Target: the bacterial RNA-binding protein KhpA, with the sequence MVTMEEELIAYIARALVDRPGEVTVTKSPGEGLEILQLRVASEDVGKVIGKHGRIARALRTLLSASAHASQTRYALEIID

Starting nanobody (VHH), numbered sequentially along the chain: QVQLVESGGGLVQAGDSLRLSCAASGLTSSITAMGWFRQAPGREREFVASIKRSGGTTYGTDSVKGRFAISRDNAKNTMYLQMNSLKPEDTAVYYCAAVDIPDDGPINLYWGQGTQVTVSS

All structures and binding effects described here were computed, not measured.

## Candidate 1: A33S

Binder A33, in CDR1, made a backbone hydrogen bond to target Y11. The predicted outcome of A33S was a gain in binding, and this candidate became the template. Serine kept the bond and added contacts with target Y11 and A15, although binder E44 and A97 each lost a hydrogen bond. The slightly larger side chain probably filled a small gap beside the target helix.

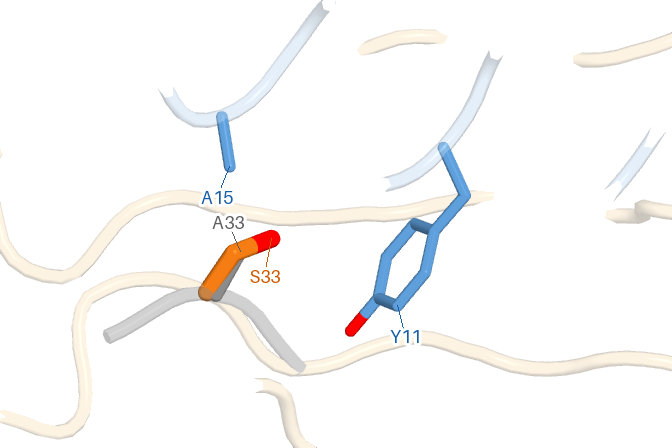
A33S beside target Y11 and A15, with the old side chain in gray, the new one in orange and target residues in blue. In every panel, a dashed line is a polar contact in that particular model; some don't hold up in repeat predictions, and the text doesn't count them.

## Candidate 2: I107M

Binder I107, in CDR3, lay against target I12, I55, A58 and L62. With I107M engineered in, the nanobody was predicted to be a tighter partner, and the mutation was carried forward. Methionine touched only target I12 and A58, while binder E44 regained its hydrogen bond to the backbone of target M4. A flexible, unbranched side chain may have settled more easily into this hydrophobic patch.

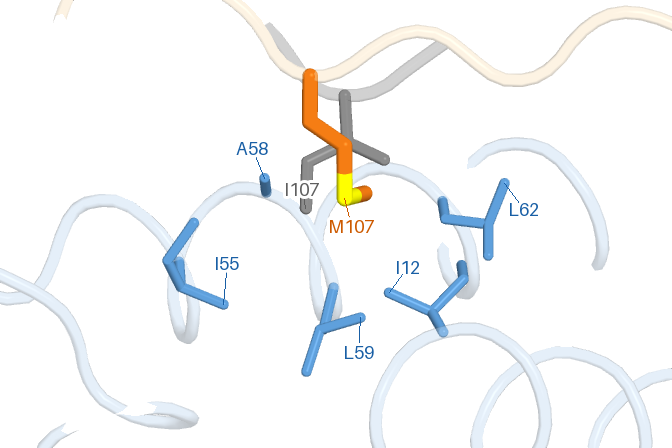
I107M with target I12, I55, A58, L59 and L62.

## Candidate 3: S33N

The template's S33 touched target Y11 and A15, with a backbone hydrogen bond to the tyrosine. S33N was expected to weaken the complex greatly, so serine stayed. Asparagine retained these contacts and even added a hydrogen bond to target Y11, but binder T32 lost hold of target A15. Crowding by the larger amide may have outweighed the extra bond.

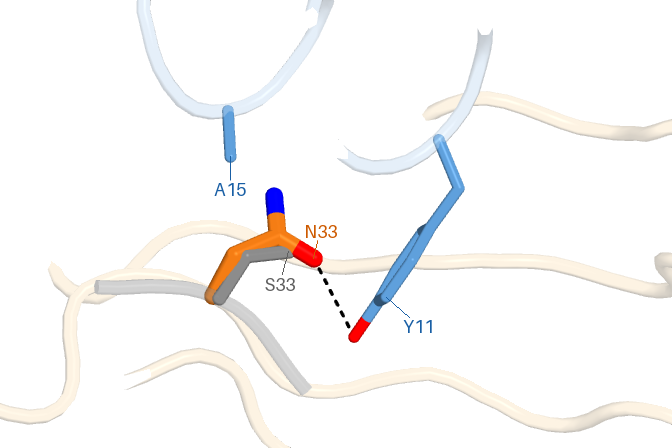
S33N with target Y11 and A15.

## Candidate 4: I101W

Binder I101, in CDR3, rested on target L16. Judged against the template, I101W conferred much poorer predicted binding and was dropped. Tryptophan reached no new partner, while binder T32 lost contact with target A15 and binder D103 lost its backbone hydrogen bond to target R54. The double ring was perhaps too bulky to fit without disturbing the loops.

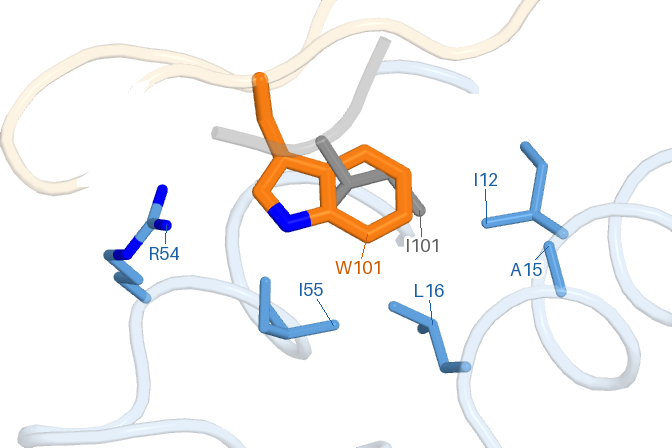
I101W with target I12, A15, L16, R54 and I55.

## Candidate 5: T32F

Binder T32, in CDR1, touched target A15. The computed outcome of T32F was a loss of binding, and the template stood. Phenylalanine still met A15, but binder S33 lost its packing against target Y11 and A15, and binder G35 lost its backbone hydrogen bond to that tyrosine. The rigid ring probably displaced the neighboring stretch of CDR1.

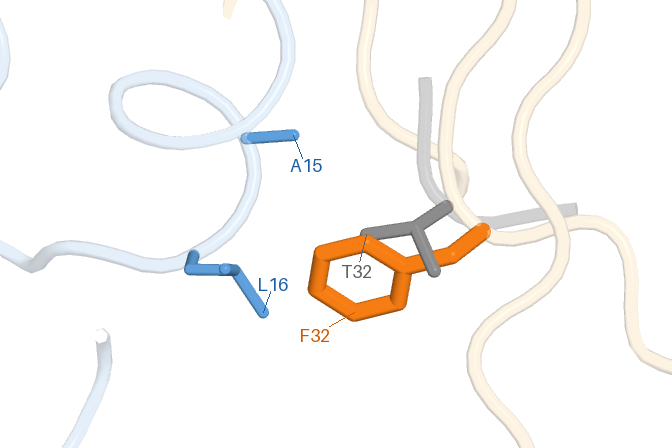
T32F with target A15 and L16.

## Candidate 6: L109D

Binder L109, in CDR3, sat against target L8. With L109D built in, the nanobody was modelled as a far looser partner, and leucine was retained. The complex could not be placed reliably, so no new contacts could be assigned. Putting a charged carboxylate against a hydrophobic surface was a likely penalty, as was losing the leucine itself.

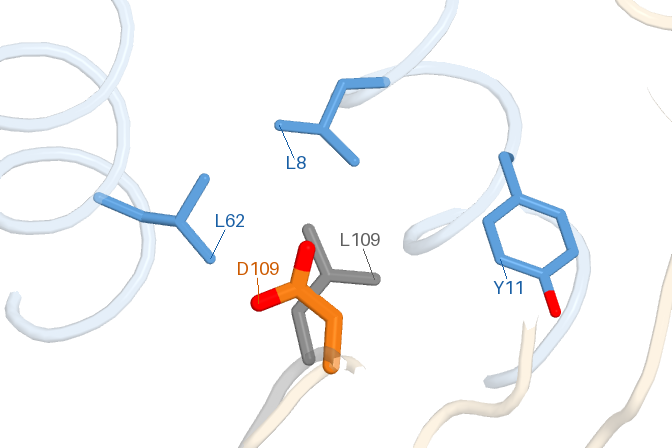
L109D with target L8, Y11 and L62.

## Candidate 7: V99T

Binder V99, in CDR3, contacted target Y11. V99T was expected to weaken the complex and was not kept. Threonine still touched the tyrosine, but binder T32, S33 and G35 each lost an interaction with target A15 or Y11. Because threonine and valine are similar in shape, the cost probably came from replacing a methyl group with a polar hydroxyl in nonpolar surroundings.

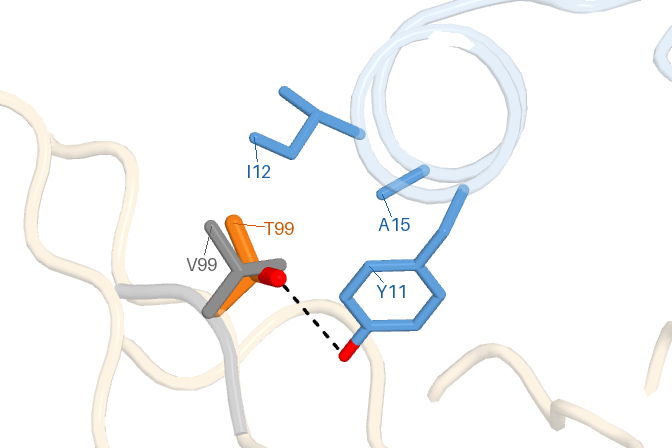
V99T with target Y11, I12 and A15.

## Candidate 8: L109G

L109G removed the binder side chain that met target L8. Compared with the template, it conferred sharply diminished binding in the prediction and was discarded. As with aspartate, no trustworthy arrangement of the complex emerged. Glycine carries no charge, so the two results together suggested that the hydrophobic bulk of leucine was what mattered.

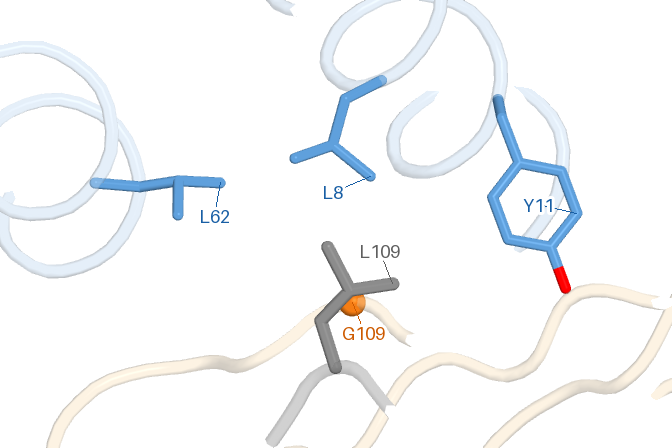
L109G with target L8, Y11 and L62.

## Candidate 9: M34V

Binder M34, in CDR1, only grazed target Y11. The predicted outcome of M34V was no real change in binding, and the template kept methionine. Valine was just as marginal a contact, and the backbone hydrogen bond from binder G35 to target Y11 disappeared. This side chain usually points into a nanobody's core, which may explain the indifference.

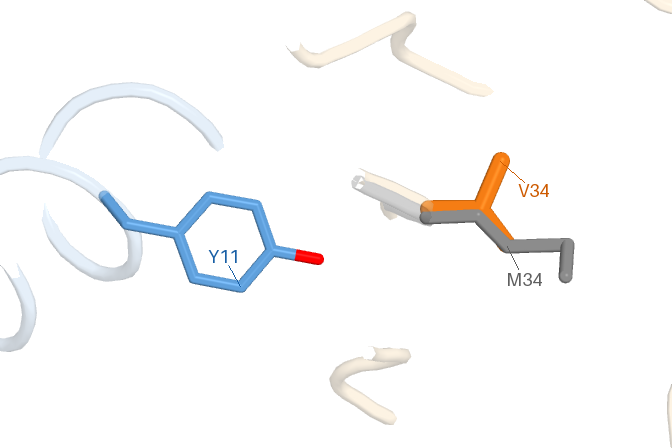
M34V with target Y11.

## Candidate 10: V99L

V99L lengthened the binder side chain that leaned on target Y11. With this mutation, the nanobody was predicted to be an essentially unchanged partner, so valine stayed. Leucine reached target I12 as well as Y11. Binder S33 gained a hydrogen bond to the tyrosine but lost contact with target A15, and binder G35 lost its bond. Taken with V99T, this suggested that nonpolar character mattered more here than exact size.

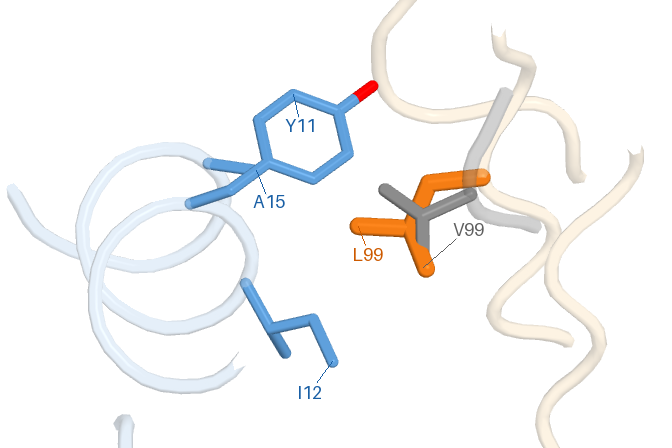
V99L with target Y11, I12 and A15.

## Candidate 11: S33V

S33V replaced the binder serine nestled against target Y11 and A15. It was expected to weaken the complex severely and was set aside. Valine touched both residues but lacked the backbone hydrogen bond to Y11, and binder T32 and T58 came away from target A15 and R14, respectively. A branched side chain was probably too wide for this spot.

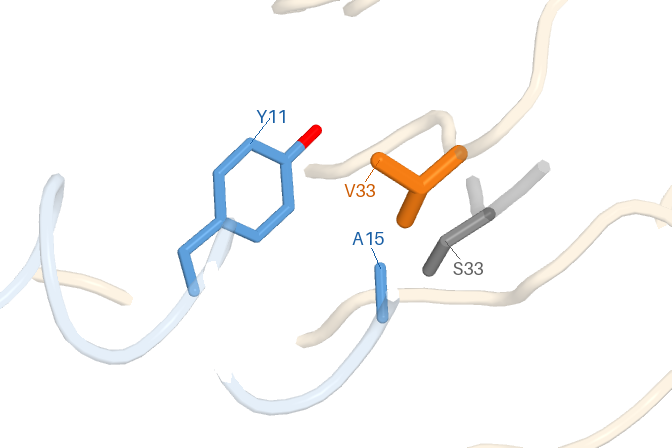
S33V with target Y11 and A15.

## Candidate 12: T32M

T32M altered the binder threonine that bordered target A15. Judged against the template, it conferred no appreciable change in computed binding and was not adopted. Methionine merely brushed A15, but binder V99 picked up that contact and binder A97 gained a backbone hydrogen bond to target Y11. Unlike phenylalanine, the flexible chain could presumably move aside without upsetting CDR1.

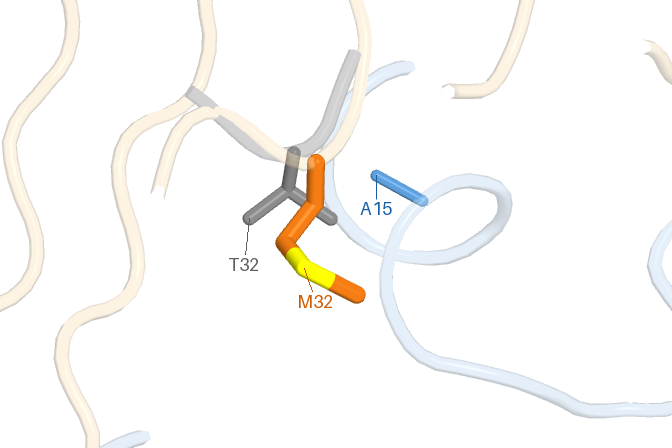
T32M with target A15.

## Candidate 13: S33H

S33H put a ring where the binder's serine met target Y11 and A15. The predicted outcome was a large loss of binding, and serine again stayed. The nanobody shifted on the target: histidine contacted target A15 and L16 and left Y11, while binder F47 and T58 met target P20. The ring apparently could not be accommodated in the original arrangement.

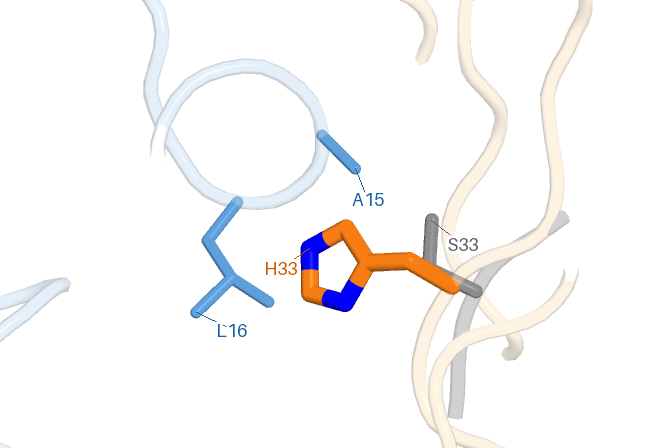
S33H with target A15 and L16, the old binder overlaid on the new pose.

## Candidate 14: A97G

Binder A97, at the base of CDR3, had only glancing contact with target Y11. Once A97G was introduced, the nanobody was predicted to be a much looser partner, so alanine was kept. Glycine also skimmed the tyrosine, but binder G35 lost its hydrogen bond to it and binder T32 parted from target A15. These changes hardly explained so large an effect. The methyl group may have supported the loop, which glycine would leave more mobile.

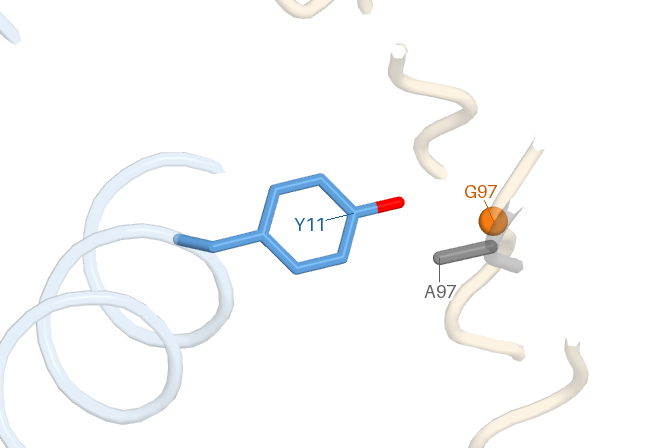
A97G with target Y11.

## Candidate 15: S33A and D103Y

Binder S33 touched target Y11 and A15, and binder D103, in CDR3, made a backbone hydrogen bond to target R54. Together, S33A and D103Y were expected to weaken the complex greatly, and neither was kept. Alanine held only the A15 contact, while the new tyrosine preserved the bond to R54. Undoing A33S probably contributed, and removing a negative charge near the target's arginine may have too, but D103Y was not tested alone.

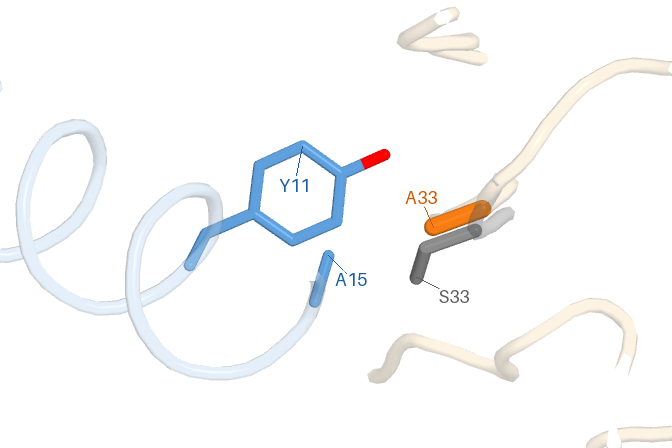
S33A with target Y11 and A15.

## Candidate 16: S33P and D103Y

S33P and D103Y changed the same binder residues, the first facing target Y11 and A15 and the second target R54. Relative to the template, the pair conferred far weaker modelled binding and was rejected. Proline kept the backbone bond to Y11 and the A15 contact but no longer packed against Y11, and the bond to R54 survived. Either proline's rigidity or the shared D103Y mutation could have been responsible.

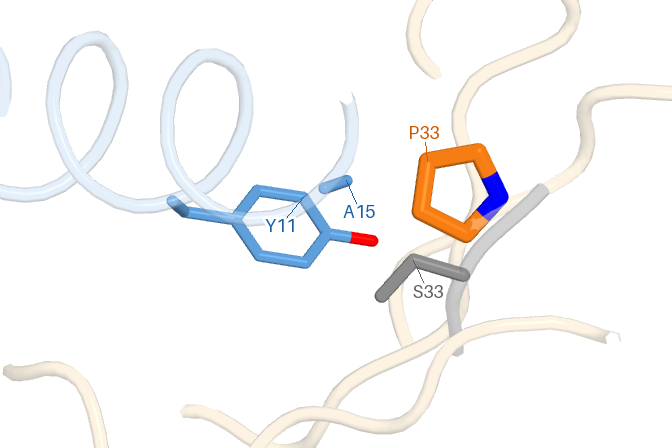
S33P with target Y11 and A15.

## Candidate 17: K52R and I101F

Binder K52, in CDR2, hydrogen-bonded to the backbone of target R14 and V17 and touched A15, while binder I101 met target L16. The predicted outcome of K52R with I101F was a gain in binding, and both entered the template. Arginine traded the lysine's interactions for contact with target P20. Phenylalanine spread across target I12, A15 and L16, and binder P106 reached target A58. A single ring may have fitted where tryptophan was too large, although neither mutation could be credited separately.

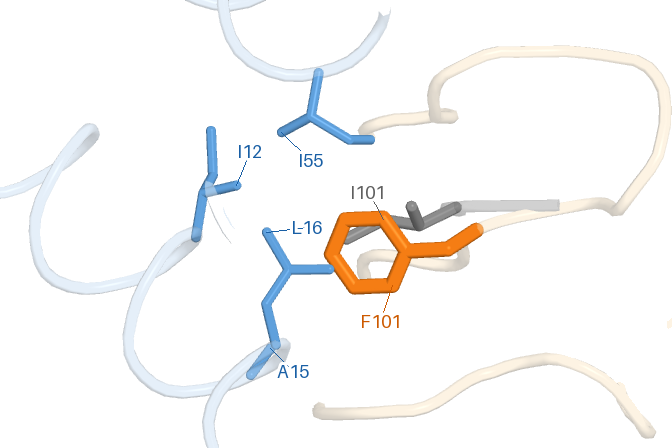
I101F with target I12, A15, L16 and I55.

## The resulting design

Candidate 17 was the best overall. It carried A33S, K52R, I101F and I107M, had a confidently modelled interface, and was predicted to bind far better than the starting nanobody.

Its sequence: QVQLVESGGGLVQAGDSLRLSCAASGLTSSITSMGWFRQAPGREREFVASIRRSGGTTYGTDSVKGRFAISRDNAKNTMYLQMNSLKPEDTAVYYCAAVDFPDDGPMNLYWGQGTQVTVSS

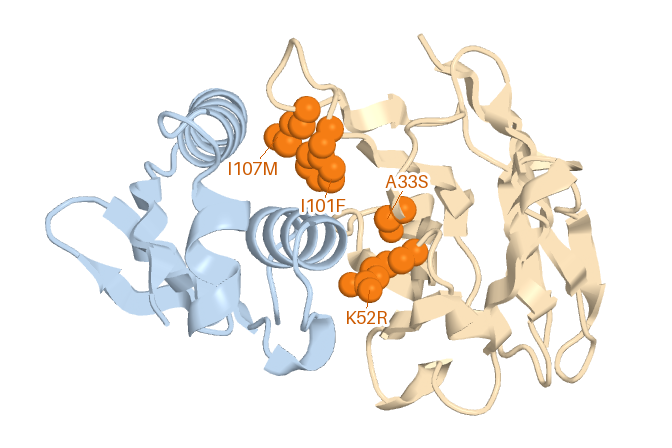
The whole final complex, with the target in pale blue, the binder in pale orange and side chains that differ from the start as orange spheres.

## What KhpA wanted from a binder

The predictions favored a close fit around target Y11 and A15. Serine suited binder position 33 best: alanine did less well, and asparagine, valine and histidine were heavily penalized. Nearby in the binder, position 97 favored alanine over glycine, position 99 a nonpolar valine or leucine, and position 32 threonine or methionine over phenylalanine.

They also favored hydrophobic cover for the target's helices, with binder L109 on target L8, binder M107 on target I12, A58 and L59, and binder F101, tested only alongside R52, on target I12, A15 and L16. Binder framework residues F37, E44, R45, F47 and W111 lined target M4, E7 and Y11, and the CDR3 backbone bonded to target R54, though the importance of these contacts was not tested directly.

The changes to avoid, by these predictions, were extra bulk at binder position 33, tryptophan at 101, polarity at 99, charge at 109, and glycine at 97 or 109. An added contact or hydrogen bond did not by itself signal better predicted binding.